The target was a DUF4160 domain-containing protein from Chitinophagaceae, with the sequence: MPTLHLFEGIKVEVYSRDHLPPHVHVRYGGDEALLEIQSGAILAGHLPVSVLRKCRKWMKEDGITAWLLQNFYVLNPGLKK

The starting design was a 78-residue minibinder: MSAVEEFEEILRELKEFFLRQGGTREAMLEAQNIAFDTLDEIADAEGDKEIDDELDRLLMDFINELRAMVKEHEAEQQ

The two are predicted to dock like this:
């Protein structure tokens, strides 16, 4: 299960055999949320706002959204169609 | 107007926007993004942890409220 990024105790992961829309699983402590890759919006779960803000800022850095989408579809190739 | 009161007013306006758009998931995602961006601007200007913690609490409550309304709306369409 590939962790794409780890910082400040925050793990950002992409899973195979997942579902649309393209999203990352963000873990912090014992909590988890699903963030939509293109918007950064919270699809499911709960995390502290400070964690969500840090993760969203990282996701919006140059090239990161595209890189996350690439990894999502590498692990979920059937969803790209 | 304090930073907290300013953010409360903006969140109220975003909820009105969300409702005017029909309370859809798309409107919720847009309102979430605007709220996060607004919080970042206010927090960058303040630099006070107690104020930042209150702003975070307000945003979390707002997110949860919108998610609940979208969930109810989607249930009614089934």
């Amino acid at each position: 299960m590939p962790t794409l990024h780890l910082f400040e105790g925050i793990k950002v992961e992409v899973y195979s055999r997942d579902h649309l829309p393209p999203h990352v699983h963000v873990r912090y402590g014992g909590d988890e949320a699903l963030l939509e890759i293109q918007s950064g919006a919270i699809l499911a779960g709960h995390l502290p706002v400070s964690v969500l803000r840090k993760c969203r800022k990282w996701m919006k850095e140059d090239g990161i959204t595209a890189w996350l989408l690439q990894n999502f579809y590498v692990l979920n190739p059937g969803l790209k169609k | 107007m304090s930073a907290v009161e300013e953010f409360e007013e903006i969140l109220r306006e975003l909820k009105e926007f969300f409702l005017r758009q029909g309370g859809t998931r798309e409107a919720m995602l847009e309102a979430q993004n605007i709220a996060f961006d607004t919080l970042d601007e206010i927090a960058d200007a303040e630099g006070d942890k107690e104020i930042d913690d209150e702003l975070d609490r307000l945003l979390m409550d707002f997110i949860n409220e919108l998610r609940a309304m979208v969930k109810e709306h989607e249930a009614e369409q089934q």

All structures and effects on binding reported here were computed, and none was measured experimentally.

Carrying L29M+Q32L+D40W, the binder of the first round was predicted to interact with the target far more weakly than the starting design. In that design's second helix, L29 had rested on target A41, Q32 had hydrogen-bonded to the backbone of target I42, and D40 had formed a salt bridge with target R53 while touching K57. The variant could not be placed reliably, and no single mutation could be blamed. The starting design remained the parent, the best design so far and the basis for the next round.

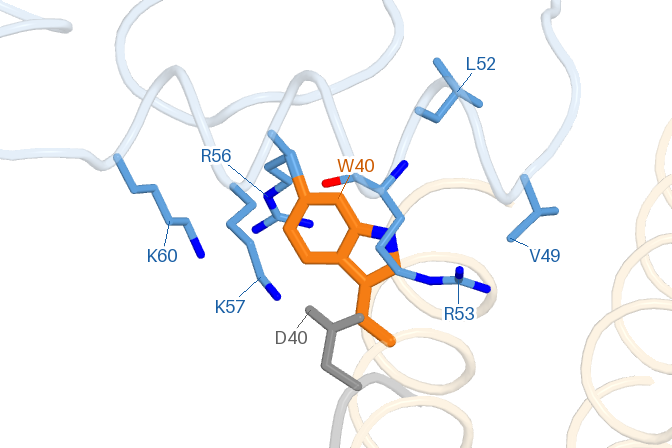
Binder D40W near target R53, R56 and K57, with the old side chain in gray, the new one in orange and target residues in blue. Only one of the repeated predictions is pictured each time, with dashes for its possible hydrogen bonds; the text counts only contacts that most of the models share.

L29I, when placed in the parent, left predicted binding about where it was. Isoleucine lay against target A41 just as leucine had, suggesting that either aliphatic shape suited this small nonpolar contact. Elsewhere, binder Q32 gained contact with A41, while binder D37 lost its salt bridge to target K60. The mutation was not kept.

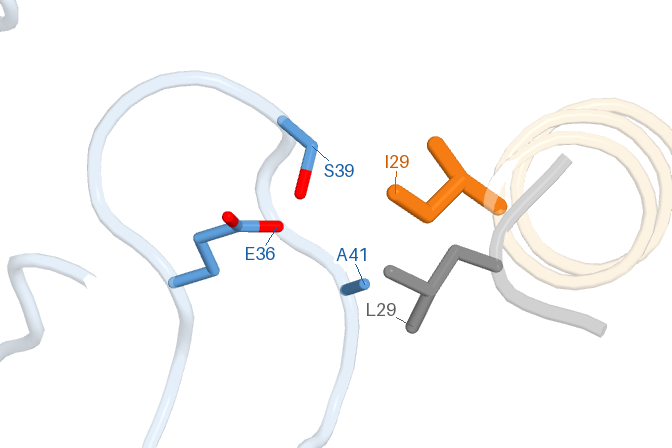
Binder L29I beside target E36, S39 and A41.

In terms of predicted binding, D56Y was a large step backward from the parent. The aspartate, in the binder's third helix, had touched target V49 and paired with target R53. Tyrosine removed the charge and added a bulky ring that may have been hard to accommodate, although no dependable model of the complex emerged to show this.

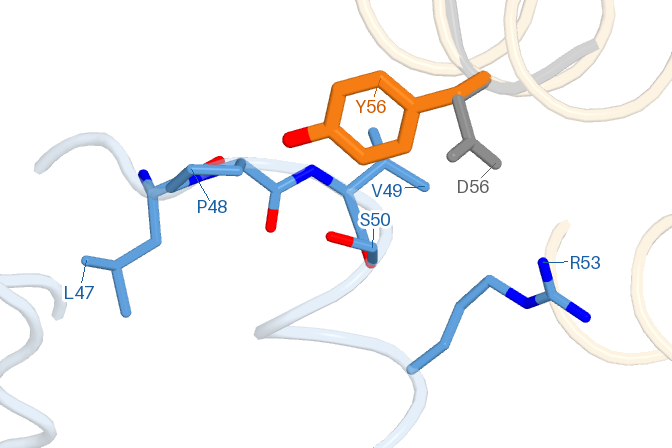
Binder D56Y, superimposed on the parent's pose, near target V49, S50 and R53.

With F36E, the binder formed a much weaker modelled interaction than the parent did. F36 had projected from the second helix to meet target I42, L52, R53 and R56, whereas the variant had no well-defined bound position. The nearby arginines might seem to invite a carboxylate, but the site probably needed a nonpolar group to cover the isoleucine, the leucine and the arginines' aliphatic stems.

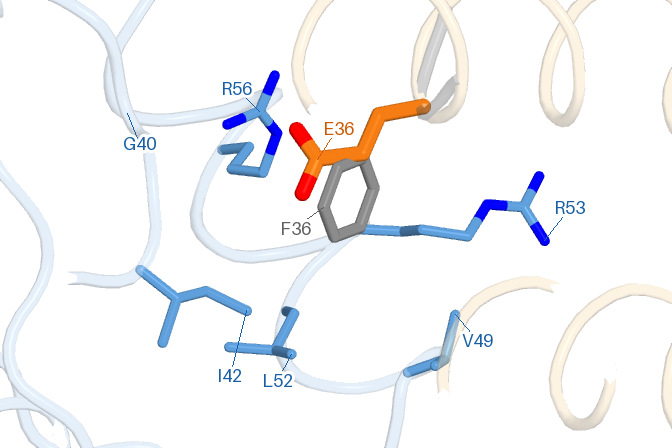
Binder F36E, overlaid on the parent's pose, among target I42, L52, R53 and R56.

Introducing F36W into the parent shifted predicted binding unfavorably. Tryptophan still reached target L52, R53 and R56 but no longer met I42. Binder L29, L39 and L59 also lost their respective contacts with target A41, R53 and V49. Aromatic character alone thus seemed insufficient, and the larger ring may have kept the surrounding helices from settling against the target.

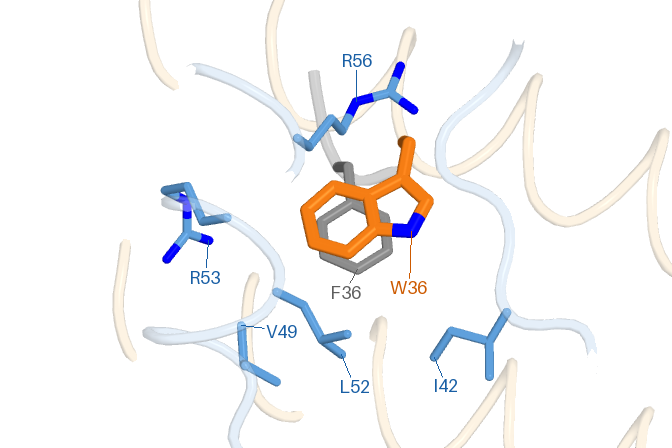
Binder F36W with target I42, V49, L52, R53 and R56.

For computed binding, F36Y+L39E+D56N represented a severe setback relative to the parent. The mutations added a hydroxyl to the binder's F36 ring, put a charge where L39 had leaned on target R53, and neutralized the aspartate paired with that arginine. Greater polarity at formerly nonpolar contacts was a plausible cause, but the complex was too uncertain to interpret and the individual effects could not be separated.

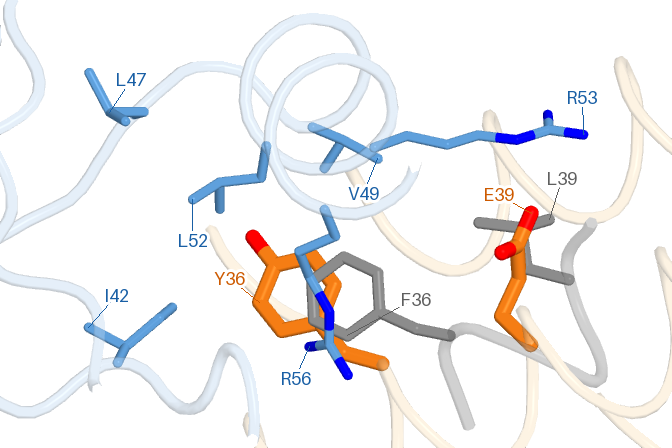
Binder F36Y+L39E near target I42, V49, L52 and R53.

Bearing Q32N+L39V+R67Y, the binder was expected to hold the target less tightly than the parent. Valine preserved the contact with target R53, but the shorter N32 lost the hydrogen bond to the target's I42 backbone. In the third helix, R67 had touched target A44 and hydrogen-bonded to the G45 backbone, whereas tyrosine found no lasting partner. Binder M60 also left target P48. A new salt bridge from binder D52 to target R53 apparently did not offset these losses.

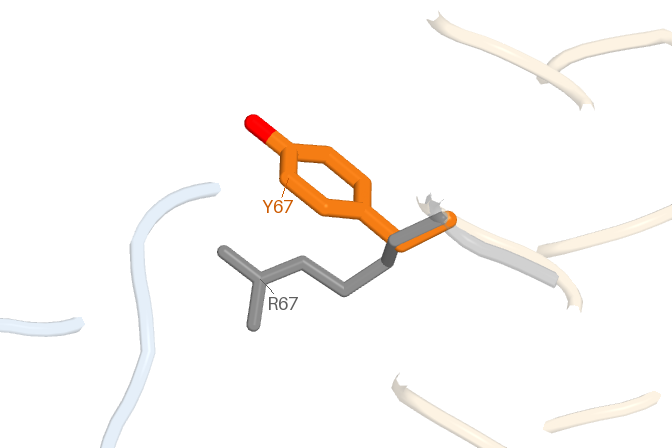
Binder R67Y, with the parent overlaid on the new pose and no target residue near enough to be drawn.

D56S, once installed in the parent, left modelled binding essentially unchanged and was not retained. Serine stayed against target V49 but gave up the salt bridge to R53. Binder Q32 and I51 picked up contacts with target A41 and R53, respectively, and binder M60 lost target P48. The charge at position 56 therefore appeared dispensable, making bulk the likelier explanation for the earlier tyrosine result.

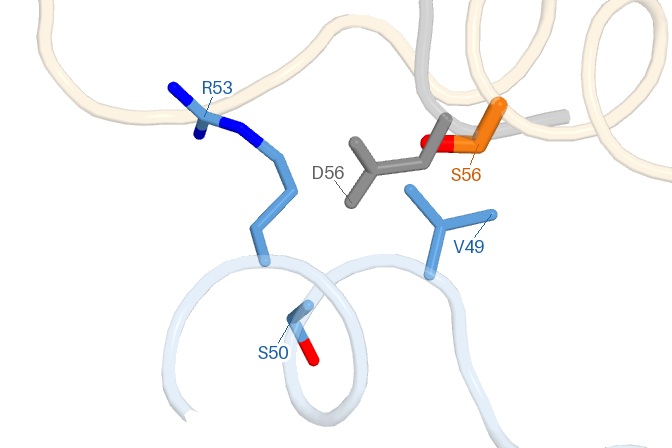
Binder D56S beside target V49, S50 and R53.

As to predicted binding, L39E+D40W+D56Q fell far below the parent. All three original residues had engaged target R53, the leucine through packing and the aspartates through salt bridges. Replacing them together may have dismantled the arginine's surroundings in a way the new glutamate could not repair, though the variant gave no trustworthy arrangement in which to check this.

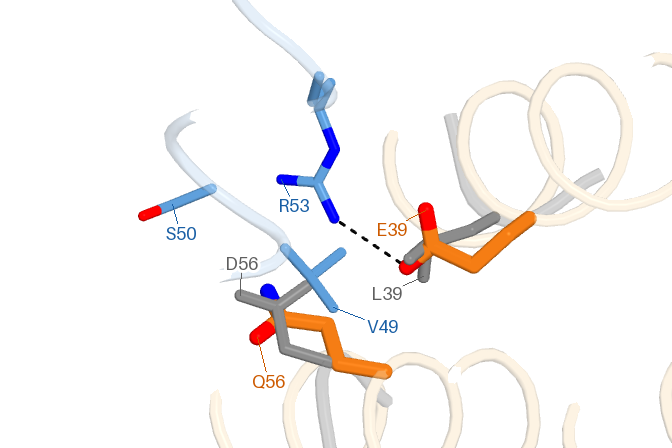
Binder L39E+D56Q with target V49, S50 and R53.

Carrying L39Y, the binder formed a predicted interaction that roughly matched the parent's. Tyrosine kept the contact with target R53 and extended to V49. Binder D44 gained a salt bridge to R53 as binder D56 lost its own; binder Q32 and R67 reached target A41 and I42, respectively, and binder M60 parted from target P48. Position 39 seemed to have room for a ring, with gains and losses balancing, and the parent was unchanged.

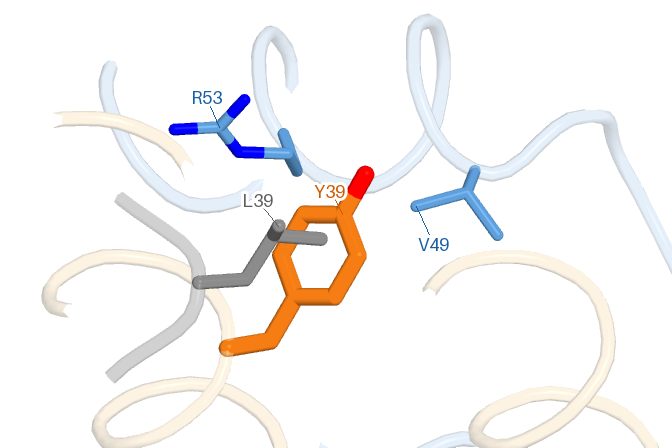
Binder L39Y next to target V49 and R53.

Q32L+N33Q+D56Q, when placed in the parent, moved computed binding sharply in the unfavorable direction. Leucine could not reproduce the side-chain hydrogen bond from binder Q32 to the target's I42 backbone. The glutamines lengthened binder N33, which had hydrogen-bonded to target R56, and neutralized binder D56. With no credible binding geometry for the variant, the contribution of each change remained unresolved.

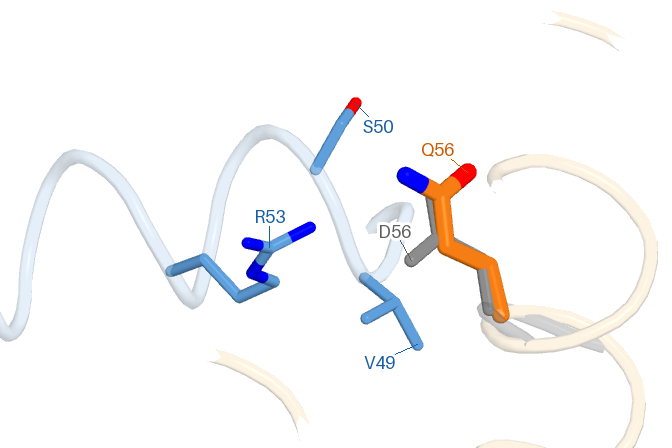
Binder D56Q, superimposed on the parent's pose, near target V49, S50 and R53.

In terms of predicted binding, L29I+D52E+R67L was a large improvement, and this variant became the parent. I29 touched target L43 as well as A41. In the third helix, D52 had lacked a stable partner, but the longer glutamate lay along target R53 and formed a salt bridge with it. L67 exchanged the arginine's contacts at target A44 and G45 for nonpolar packing against I42 and L43. In addition, binder R25 hydrogen-bonded to the L43 backbone, and binder Q32 settled against I42. Since L29I alone had been neutral, the gain probably involved the added reach at 52, the hydrophobic fit at 67, or both, but neither was tested separately.

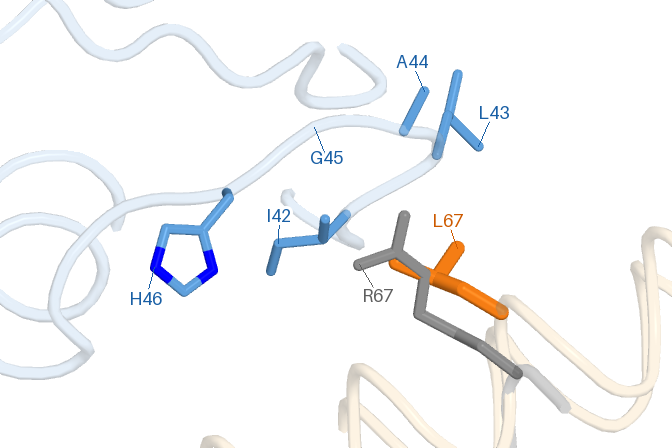
Binder R67L alongside target I42, L43, A44, G45 and H46.

With M60S added, the binder was predicted to engage the target more strongly than its new parent, and the mutation was carried forward. Methionine, in the third helix, had rested on target V49, while serine only grazed H46 and V49. The contacts did not explain the gain, although removing a long, flexible side chain may have eased the fit.

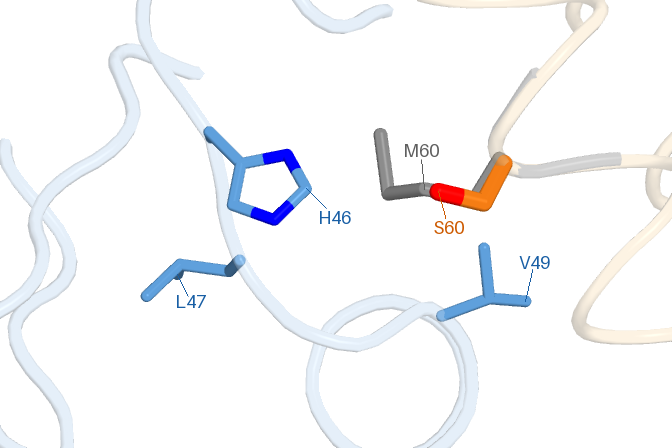
Binder M60S near target H46, L47 and V49.

Placing M28F+I29S+I63M in this parent shifted modelled binding markedly for the worse. Binder M28 had brushed target I42, but phenylalanine made no persistent contact, and S29 kept only a trace of the packing on target A41. M63 still met target I42, as isoleucine had, yet binder L67 lost both I42 and L43. The combination appeared to erode the nonpolar cover over this target loop.

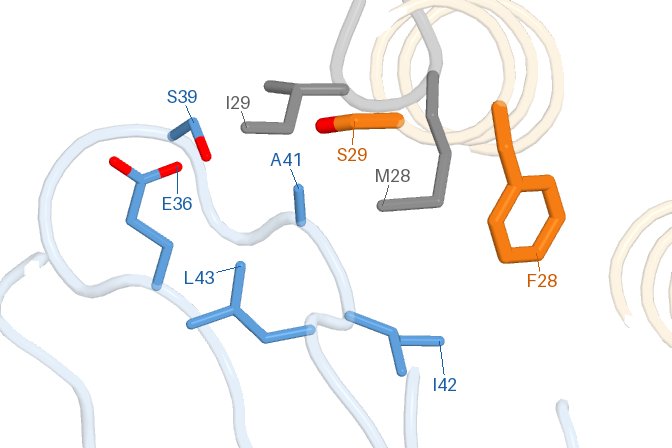
Binder M28F+I29S near target A41, I42 and L43.

For expected binding, F36D+D56Q+S60I was a major loss relative to the parent. A short, charged aspartate replaced the ring that had spanned target I42, L52, R53 and R56, glutamine removed a charge facing R53, and isoleucine restored bulk near target V49. No reliable complex was obtained. The result resembled that of F36E, although the accompanying mutations may also have contributed.

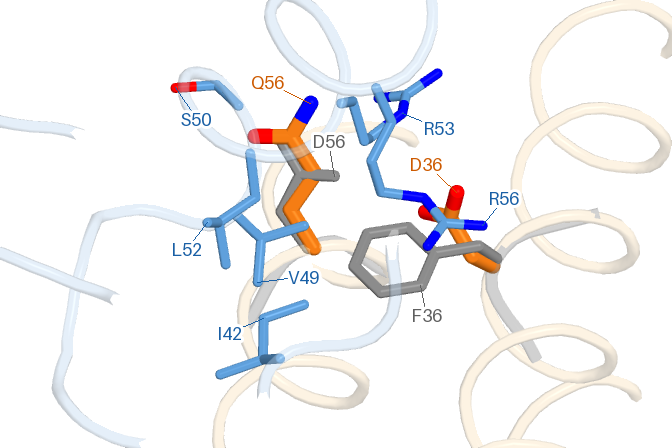
Binder F36D+D56Q, overlaid on the parent's pose, among target I42, V49, L52, R53 and R56.

Bearing E6R, the binder had a computed interaction about equal to the parent's, and the mutation was not adopted. Neither side chain at this position in the first helix made sustained contact with the target, which probably explained why reversing the charge mattered so little.

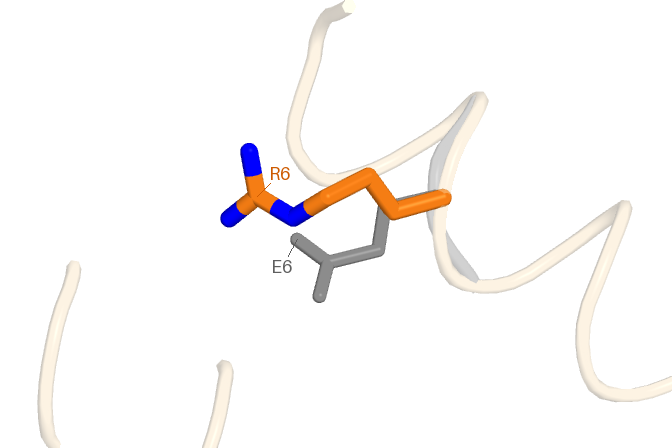
Binder E6R, with no target residue close enough to be shown.

N33V, when introduced into the parent, left predicted binding much as it was and was likewise set aside. The asparagine's hydrogen bond to target R56 gave way to a contact between valine and target S39. Either that bond contributed little or the new packing compensated for it.

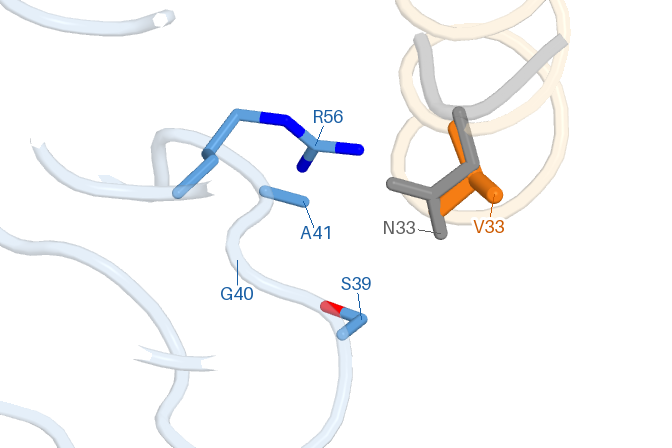
Binder N33V near target S39, G40, A41 and R56.

The best design overall carried L29I+D52E+M60S+R67L and was predicted to bind far better than the starting design, through a confidently modelled interface. Its sequence was: MSAVEEFEEILRELKEFFLRQGGTREAMIEAQNIAFDTLDEIADAEGDKEIEDELDRLLSDFINELLAMVKEHEAEQQ

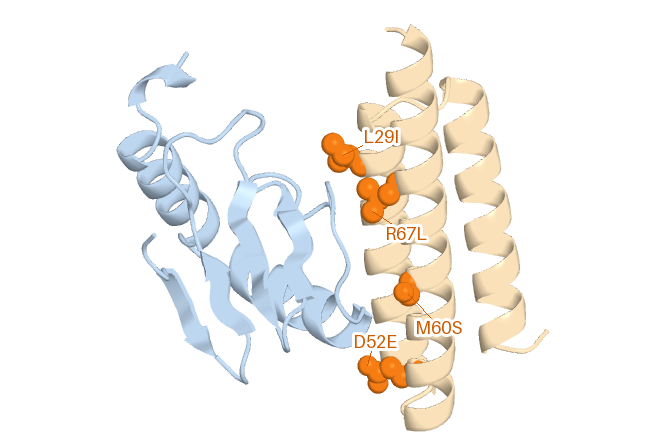
The whole final complex, with the target in pale blue, the binder in pale orange and side chains that differ from the start as orange spheres.

Taken together, the predictions favored a binder whose second and third helices covered both the target's A41 to L43 loop and its helical face from V49 to R56. Phenylalanine at binder position 36 joined these surfaces and fared better than either glutamate or tryptophan. Along the loop, the preferred design offered aliphatic side chains at 29, 63 and 67, with R25 and Q32 supplying hydrogen bonds to the target backbone. On the helical face, binder L59 met target V49, while L39 and the acidic D40, E52 and D56 surrounded target R53. Serine was favored over methionine at binder position 60, and valine at 33, tyrosine at 39 and serine at 56 were each tolerated.

The predictions argued against an acid or a larger ring at binder position 36 and against tyrosine at 56. Less specifically, because the evidence came from combined mutations, they also disfavored giving up the Q32 hydrogen bond, thinning the nonpolar contacts with the loop, or replacing several partners of target R53 at once.